The target is a DUF1330 domain-containing protein from Myxococcota.

Target sequence: MSRPRRPHSPLHRSDRRHVGRGGARTMTAYCLWNVRAVHDPAAMADYVAKVPPTVAQFGGEYLVVGGPLEPVEGEWRPDYPVLIRFPSMASARAWYDSPEYGALREQRLRATSGDAVFMDSSGVTEHLAPRPDAPSGRAH

Starting nanobody, numbered sequentially along the chain: EVQLVESGGGLVQAGESLRLSCAASGSTSNINFMGWYRQPPGKQREGVAAITKNGMPFYAESVKGRFAISKANAKNTVYLQMNSLRPEDTAVYYCKVSKGDDDYWGQGTQVTVSS

Predicted complex (target, then binder):
């Protein structure tokens, strides 16, 4: 009998790529930027004008750009929040690392100080869905 | 192919205000943004403020709350209202316009703030 296949074979790469293109079940990704300071306003304005086509090319959709904001509790007051939805973490990463975005990314990094995080919807399943424990017999 | 004319500089005392103007002419379609840089004596040129074609403004931290950028769409003109001026704001102020992949600069206007 043949040796079993390794679990790291092309299937893992194919699954990640297919999830990123939105044709199969996806873990939607949300990319959040918080600009804390702008050091080069013109470079930031140029960035803002040029980046949207690169986002769209990778299936991204702007959900929030700037404001207005309504503080509800706490001290956090983001100055220029941006929220972008991608079909998957893979598509968000492909965009972020792409040649199409690369120079614009570096332009933003020179022009601003701030934070960016990418998160996906896996936490809903991992932390809120019923656990597939032996007593319950439920999957997940 | 874009010409920029800056105006409004001068000598003022600390705490006073000035308004700079930059009018763009020539081939002005498809301007991405208009904005201002400044070069203080003996220092590198630094960004001050910019406004996108859709009217979204950005400011450097050193001027936020004191300076206001605006534009007159019909005139292809950007304004910089500079309030509560400080000696540290002394610089040559340059207008910049971006169109396509090209940048255009004005000749600069001197702003001098005495204490």
């Amino acid at each position: 009998m043949s040796r079993p296949r390794r679990p790291h074979s092309p299937l893992h790469r194919s699954d990640r790529r297919h999830v990123g293109r939105g044709g199969a079940r996806t873990m939607t990704a949300y990319c959040l930027w918080n600009v804390r300071a702008v050091h080069d306003p013109a470079a930031m304005a140029d960035y803002v004008a040029k980046v949207p086509p690169t986002v769209a090319q990778f299936g991204g959709e702007y959900l929030v750009v700037g404001g207005p904001l309504e503080p509800v509790e706490g001290e956090w007051r983001p100055d220029y929040p941006v929220l972008i939805r991608f079909p998957s973490m893979a598509s968000a990463r492909a965009w972020y690392d792409s040649p199409e975005y690369g120079a614009l990314r570096e332009q933003r990094l020179r022009a601003t100080s701030g934070d960016a995080v990418f998160m996906d919807s896996s936490g809903v399943t991992e932390h809120l869905a019923p656990r597939p424990d032996a007593p319950s017999g439920r999957a997940h | 192919e874009v010409q920029l004319v800056e105006s409004g500089g001068g000598l003022v005392q600390a705490g006073e205000s000035l308004r700079l103007s930059c009018a763009a002419s020539g081939s002005t379609s498809n301007i991405n943004f208009m904005g201002w840089y400044r070069q203080p004596p003996g220092k590198q040129r630094e960004g001050v403020a910019a406004i996108t074609k859709n009217g979204m403004p950005f400011y450097a931290e050193s001027v936020k709350g004191r300076f206001a950028i605006s534009k007159a769409n019909a005139k292809n003109t950007v304004y910089l209202q500079m309030n509560s001026l400080r000696p540290e704001d002394t610089a040559v102020y340059y207008c910049k316009v971006s169109k396509g992949d090209d940048d255009y600069w004005g000749q600069g206007t001197q702003v001098t703030v005495s204490s």

Every structure and binding outcome here is computed rather than measured.

We begin with F58Y+G100T. The binder's Phe58, in CDR2, lies against target Pro41, Met44, Ala45, Val48 and Tyr80, while Gly100, in CDR3, just grazes target Lys50. Does the pair cost us any predicted binding?

Result: Yes, predicted binding drops. Tyr58 reaches target Val38 but leaves Tyr80, Thr100 finds no lasting partner, and the salt bridge from binder Lys64 to target Asp79 disappears. This variant alone cannot tell us which edit is responsible.

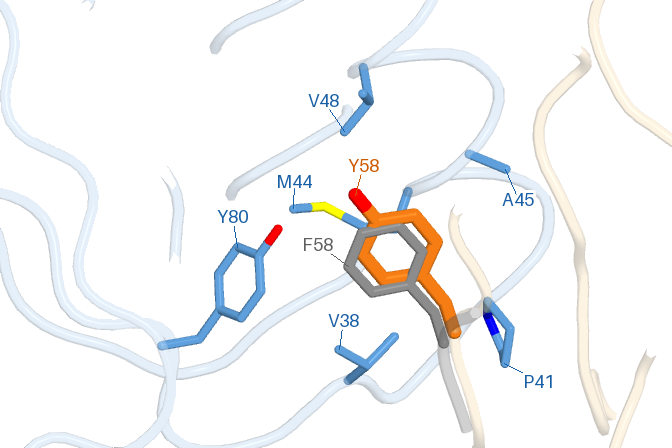
F58Y, with the old side chain in gray, the new one in orange, and target residues including Val38, Pro41 and Tyr80 in blue. The close-ups each come from a single predicted structure, whose polar contacts are dashed; only those that persist from model to model count as bonds in the text.

Now take F58Y alone, adding just a hydroxyl to the ring on that nonpolar patch. Is this version predicted to bind better than the starting design, our template?

Result: No, it is a poorer binder in the model. Tyr58 again loses target Tyr80, although binder Thr52 picks up Val48. The patch probably has no good place for a polar hydroxyl.

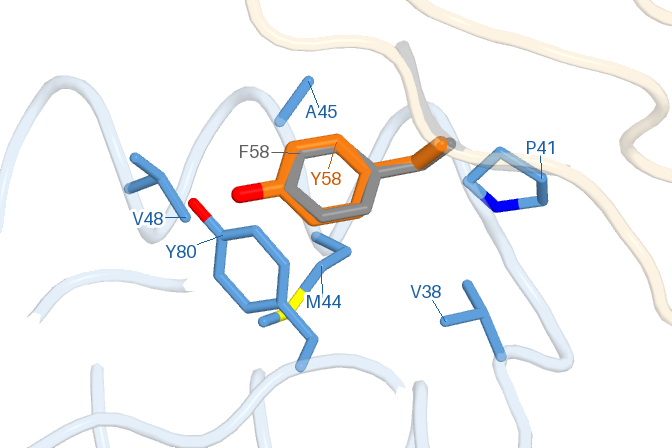
F58Y among target Val38, Pro41, Met44, Ala45, Val48 and Tyr80.

T52I replaces a CDR2 threonine that rests against target Ala45. For predicted binding, is it an upgrade or a downgrade?

Result: A downgrade. Ile52 still meets Ala45 and gains nothing new, so the contacts do not explain the drop.

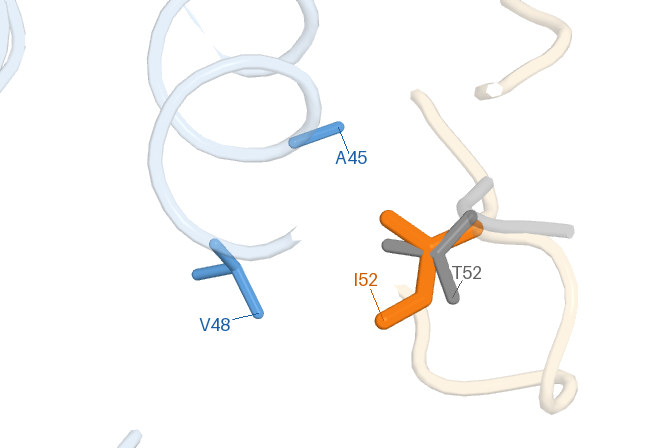
T52I beside target Ala45 and Val48.

M56L puts a branched side chain where CDR2's Met56 leans on target Tyr80. Do we expect a gain, a loss or no change?

Result: No real change, so the template keeps methionine. Leu56 also meets Tyr80, suggesting that either nonpolar side chain can cover the ring.

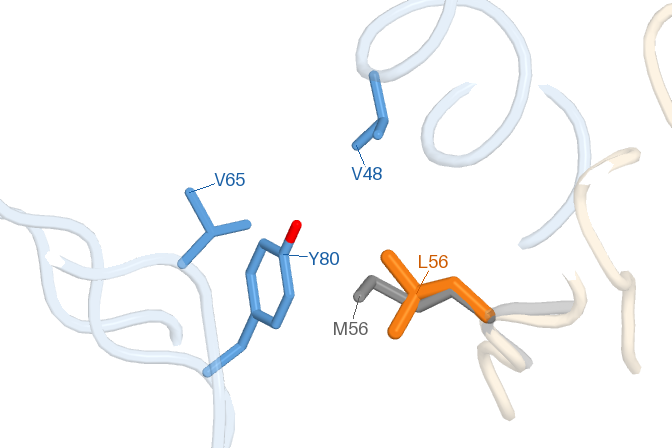
M56L with target Val48, Val65 and Tyr80.

I31L+D103E makes conservative swaps in CDR1 and CDR3, where neither Ile31 nor Asp103 steadily touches the target. Is there a cost in predicted binding?

Result: No, it gains, and this variant becomes the template. The new residues make no steady contact either, but binder Asn32 now hydrogen-bonds to target Asp46 and touches Ala49, while binder Thr52 reaches Val48. The benefit is probably indirect, through how the loops sit, and we cannot assign it to one edit.

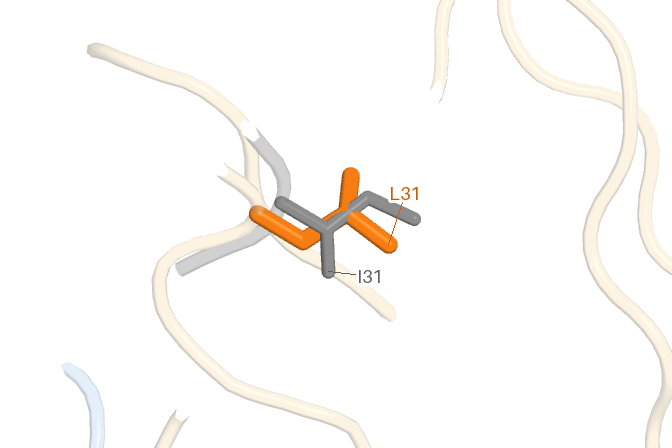
I31L, with no target residue near enough to be drawn.

F33N trades a CDR1 ring that covers target Ala42, Ala45 and Asp46 for a small amide. Should we expect a better binder than the template?

Result: No, a poorer one is predicted. Asn33 retains only Ala45, and neighboring Asn32 lets go of target Asp46 and Ala49. Alanines leave a helix face fairly flat, which likely suits a broad ring.

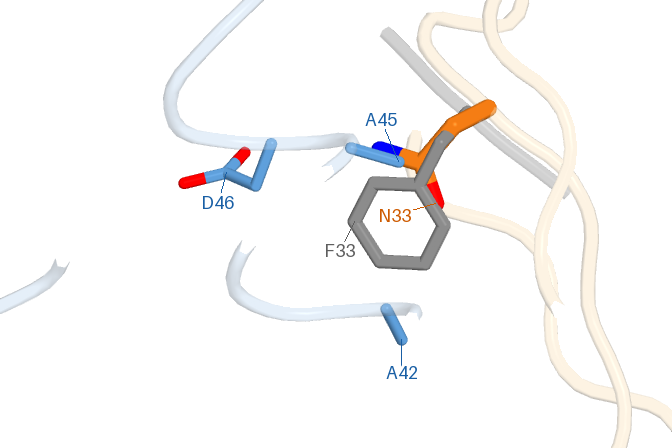
F33N facing target Ala42, Ala45 and Asp46.

S98D puts an acid where CDR3's Ser98 hydrogen-bonds to target Asp46. Is the variant a predicted upgrade or downgrade?

Result: Neither; it is a sideways move, and the template stays. Asp98 sits near the like charge of Asp46, binder Asn32 loses its hydrogen bond, and binder Thr52 leaves target Val48. These changes look unfavorable, and the contacts do not show why they are tolerated.

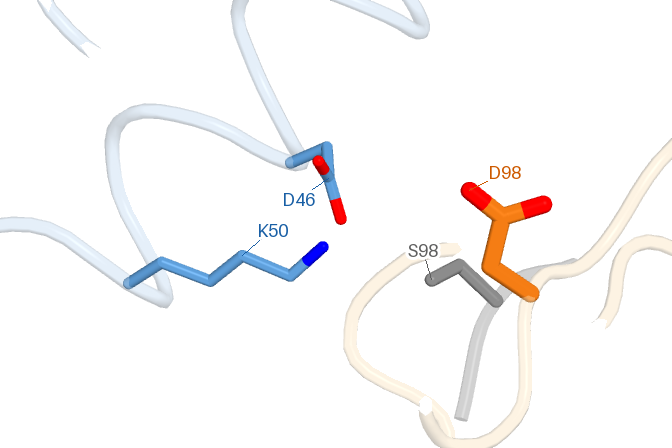
S98D near target Asp46 and Lys50.

T52F+D101Y introduces two aromatic rings. In the template, Thr52 touches target Ala45 and Val48, and CDR3's Asp101 forms a salt bridge with target Lys50. Gain, loss or no change in predicted binding?

Result: A large loss. Phe52 meets Val48 and Ala49 but leaves Ala45, and Tyr101 lies along Lys50 without pairing charges. Extra bulk at 52, the missing salt bridge or both could be responsible.

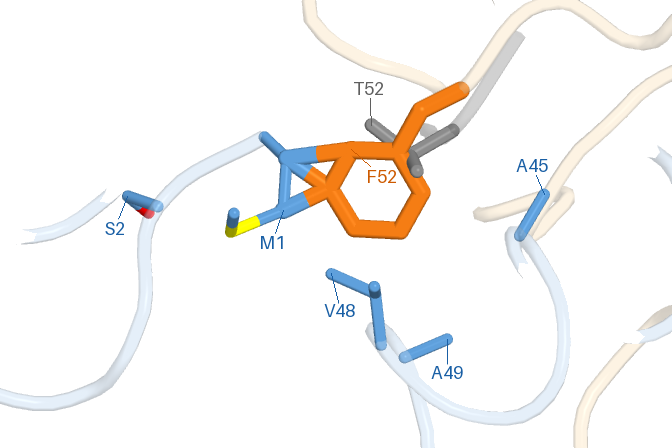
T52F with target residues including Ala45, Val48 and Ala49.

A50Y greatly enlarges a CDR2 residue whose methyl group tucks against target Pro41 and Ala42. Does it cost us anything in the model?

Result: Yes, predicted binding falls sharply. The nanobody can no longer be placed reliably on the target. Most likely the proteins approach too closely here to admit a tyrosine.

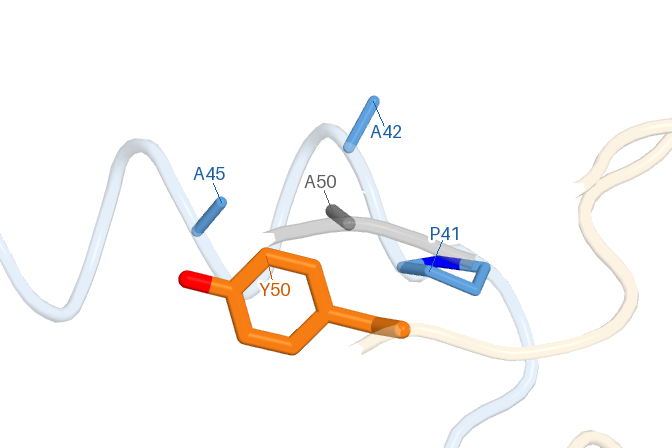
A50Y beside target Pro41, Ala42 and Ala45.

D101E lengthens the binder acid that pairs with target Lys50. Is this version expected to bind better than the template?

Result: No, they are on par, and we keep Asp101. Glu101 has no steady partner, which suggests that the salt bridge contributes little, as is common for charge pairs exposed to water.

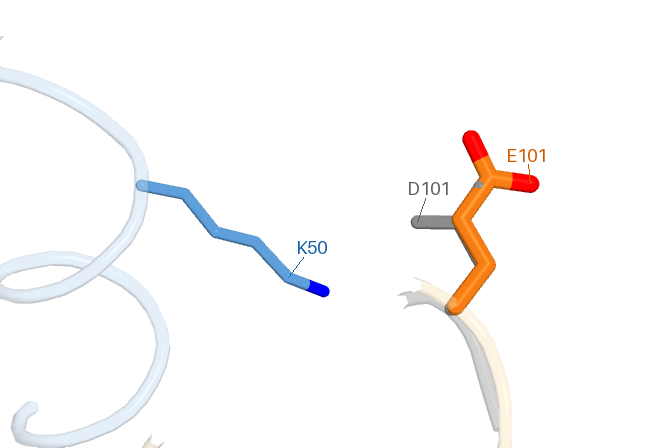
D101E and target Lys50.

N32L+T52I makes two polar binder residues nonpolar. Asn32 hydrogen-bonds to target Asp46 and touches Ala49, while Thr52 meets target Ala45 and Val48. Is the prediction an upgrade or a downgrade?

Result: A steep downgrade. Leu32 keeps Ala49 but cannot make the hydrogen bond, Ile52 keeps only Ala45, and binder Phe58 slips off target Val38. T52I was already unfavorable on the starting design, and losing the bond to Asp46 plausibly adds to the damage.

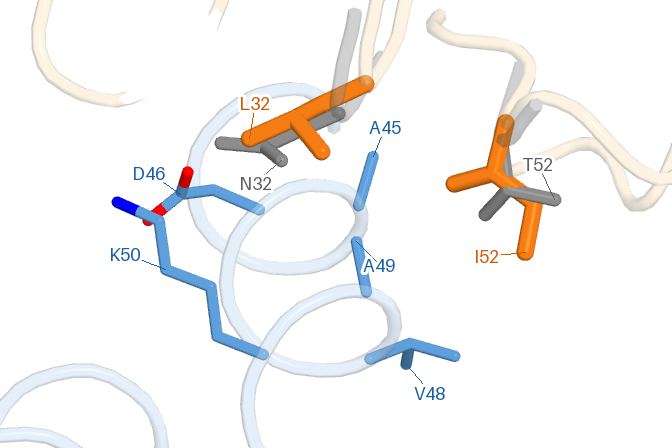
N32L+T52I with target Ala45, Asp46, Val48, Ala49 and Lys50.

F33R+T52I puts a positive charge in place of the ring over target Ala42, Ala45 and Asp46, and again replaces the threonine beside Ala45 and Val48. Is a gain, a loss or no change predicted?

Result: A large loss. Arg33 forms a salt bridge with Asp46 but gives up Ala42, and Ile52 misses Val48. Binder Asn32 loses its contacts, and framework Tyr37 loses its hydrogen bond to target Asp40. The new charge pair apparently cannot repay what the edits together disturb.

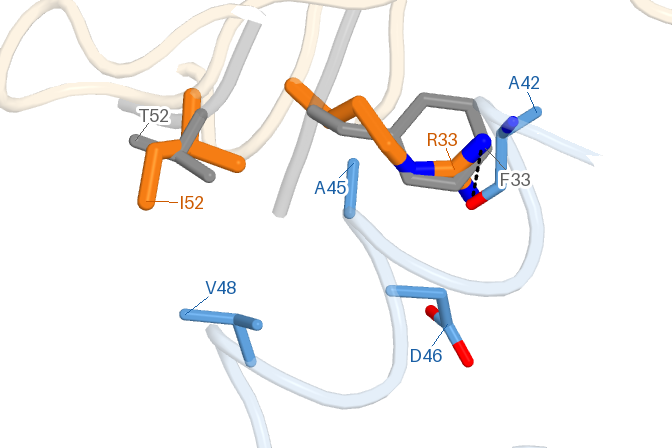
F33R+T52I facing target Ala42, Ala45, Asp46 and Val48.

A50Y+T52N changes both the binder alanine against target Pro41 and Ala42 and the threonine against Ala45 and Val48. Do we give up any predicted binding?

Result: Yes, a great deal. No trustworthy arrangement of the complex emerges. A50Y did this by itself, so we learn little about Asn52 except that it offers no rescue.

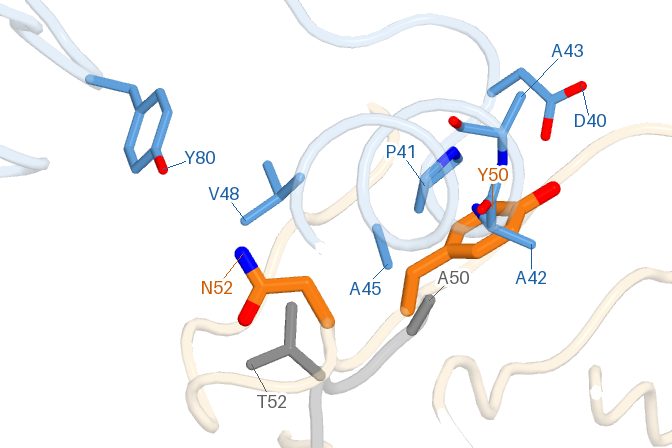
A50Y+T52N laid onto the template's pose, with target residues including Pro41, Ala42, Ala45 and Val48.

S98G removes the CDR3 side chain that hydrogen-bonds to target Asp46. Is this version predicted to outdo the template?

Result: Yes, it is the better binder in the model and becomes the template. Gly98 has no steady target contact, so the contacts do not account for the gain. Perhaps glycine lets the loop settle in a way that serine and aspartate do not.

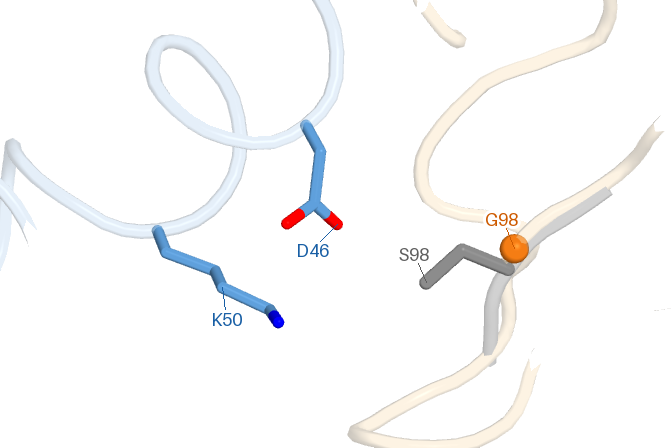
S98G near target Asp46 and Lys50.

L31I+M56I restores the original residue at 31, where leucine has no steady target contact, and replaces the methionine against target Tyr80. For modelled binding, upgrade or downgrade?

Result: Neither, so the template is unchanged. Ile31 stays clear of the target, and Ile56 only brushes Tyr80. Unless the edits offset each other, neither Leu31 nor close contact at 56 seems essential.

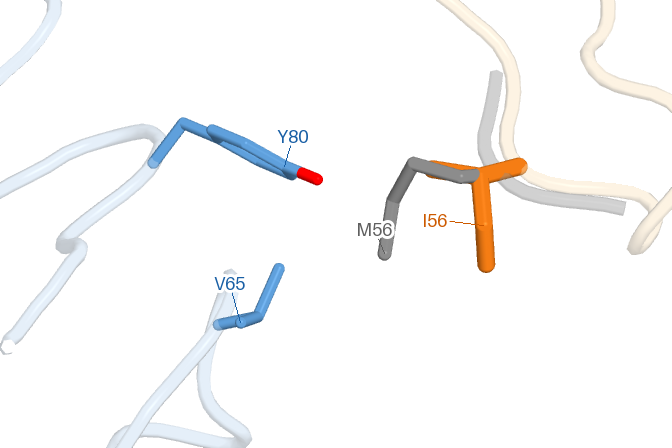
M56I with target Val65 and Tyr80.

F33L+A50V shrinks the binder residue covering target Ala42, Ala45 and Asp46 and enlarges the one against Pro41 and Ala42. Gain, loss or no change in the prediction?

Result: A large loss. Val50 adds Ala45, and binder Glu61 gains a hydrogen bond to the backbone of target Val38. However, Leu33 leaves Ala42, binder Asn32 disengages, and binder Tyr37 no longer hydrogen-bonds to Asp40. Both edits are nonpolar, so shape is the likely problem, though we cannot separate their effects.

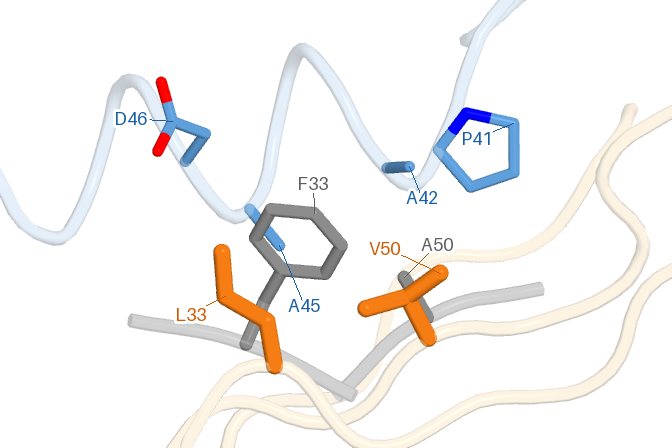
F33L+A50V beside target Pro41, Ala42, Ala45 and Asp46.

D101Y, now by itself, replaces the aspartate paired with target Lys50. Does that cost any predicted binding?

Result: No cost; predicted binding holds, and the template stays. Tyr101 rests against Lys50 with no salt bridge. Although the template has since gained Gly98, this points to Phe52 as the likely cause of the T52F+D101Y loss.

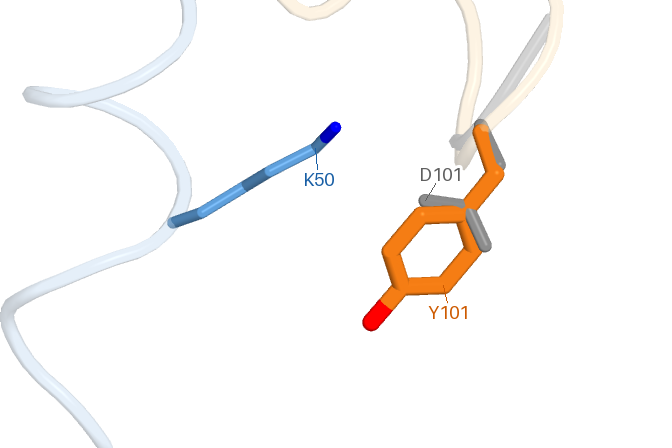
D101Y and target Lys50.

F33Y+A50K adds a hydroxyl to the ring over target Ala42, Ala45 and Asp46, and puts lysine where alanine meets Pro41 and Ala42. Should this version bind better than the template?

Result: No, it is predicted to be far poorer, with no dependable placement on the target. A long, charged residue at 50 probably fits no better than tyrosine, but Tyr33 may also contribute.

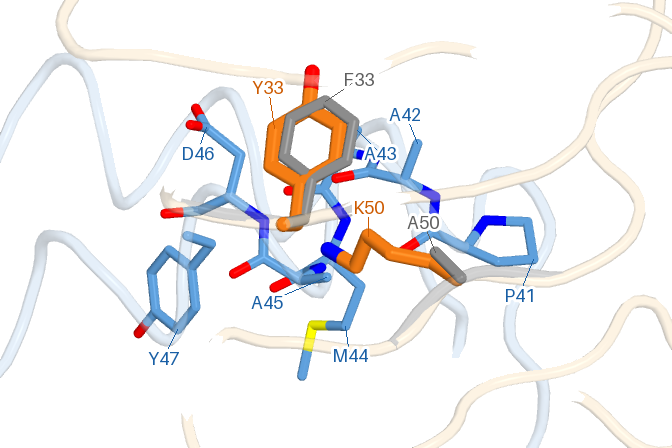
F33Y+A50K laid onto the template's pose, with target residues including Pro41, Ala42, Ala45 and Asp46.

The best design overall carries I31L+S98G+D103E. It has a confidently modelled interface and is predicted to bind far better than the starting nanobody.

Final sequence: EVQLVESGGGLVQAGESLRLSCAASGSTSNLNFMGWYRQPPGKQREGVAAITKNGMPFYAESVKGRFAISKANAKNTVYLQMNSLRPEDTAVYYCKVGKGDDEYWGQGTQVTVSS

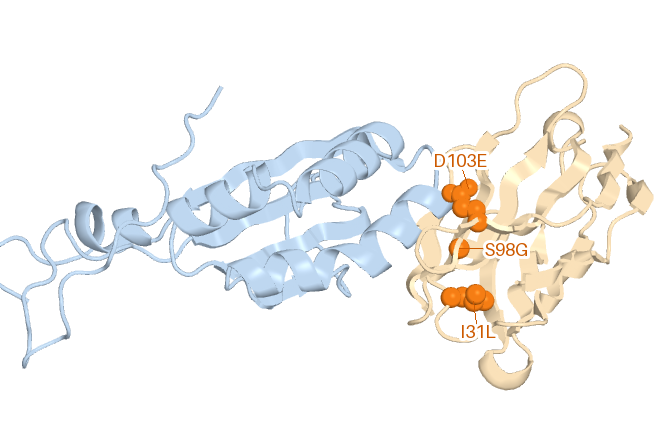
The final complex, with the target in pale blue, the binder in pale orange and the side chains that differ from the start as orange spheres.

So what does this target want? The predictions favor a close, largely nonpolar fit to its helix from Pro41 to Lys50. On the binder, that means phenylalanine at 33 over target Ala42 and Ala45, phenylalanine at 58 bridging the helix and target Tyr80, a tiny alanine at 50 and a compact threonine at 52. Around this core, the best model has hydrogen bonds from binder Asn32 to target Asp46 and from binder Tyr37 to target Asp40, plus a salt bridge from binder Lys64 to target Asp79.

Binder positions 56 and 101 look more forgiving: the first accepts other aliphatic side chains, and the second can do without its salt bridge. The predicted gains come from residues with no steady target contact, namely glycine at 98 and the Leu31 and Glu103 pair. The predictions therefore favor keeping the core and tuning the loops around it, while avoiding bulk at 50 or 52, a hydroxyl on the ring at 58, and loss of the ring at 33.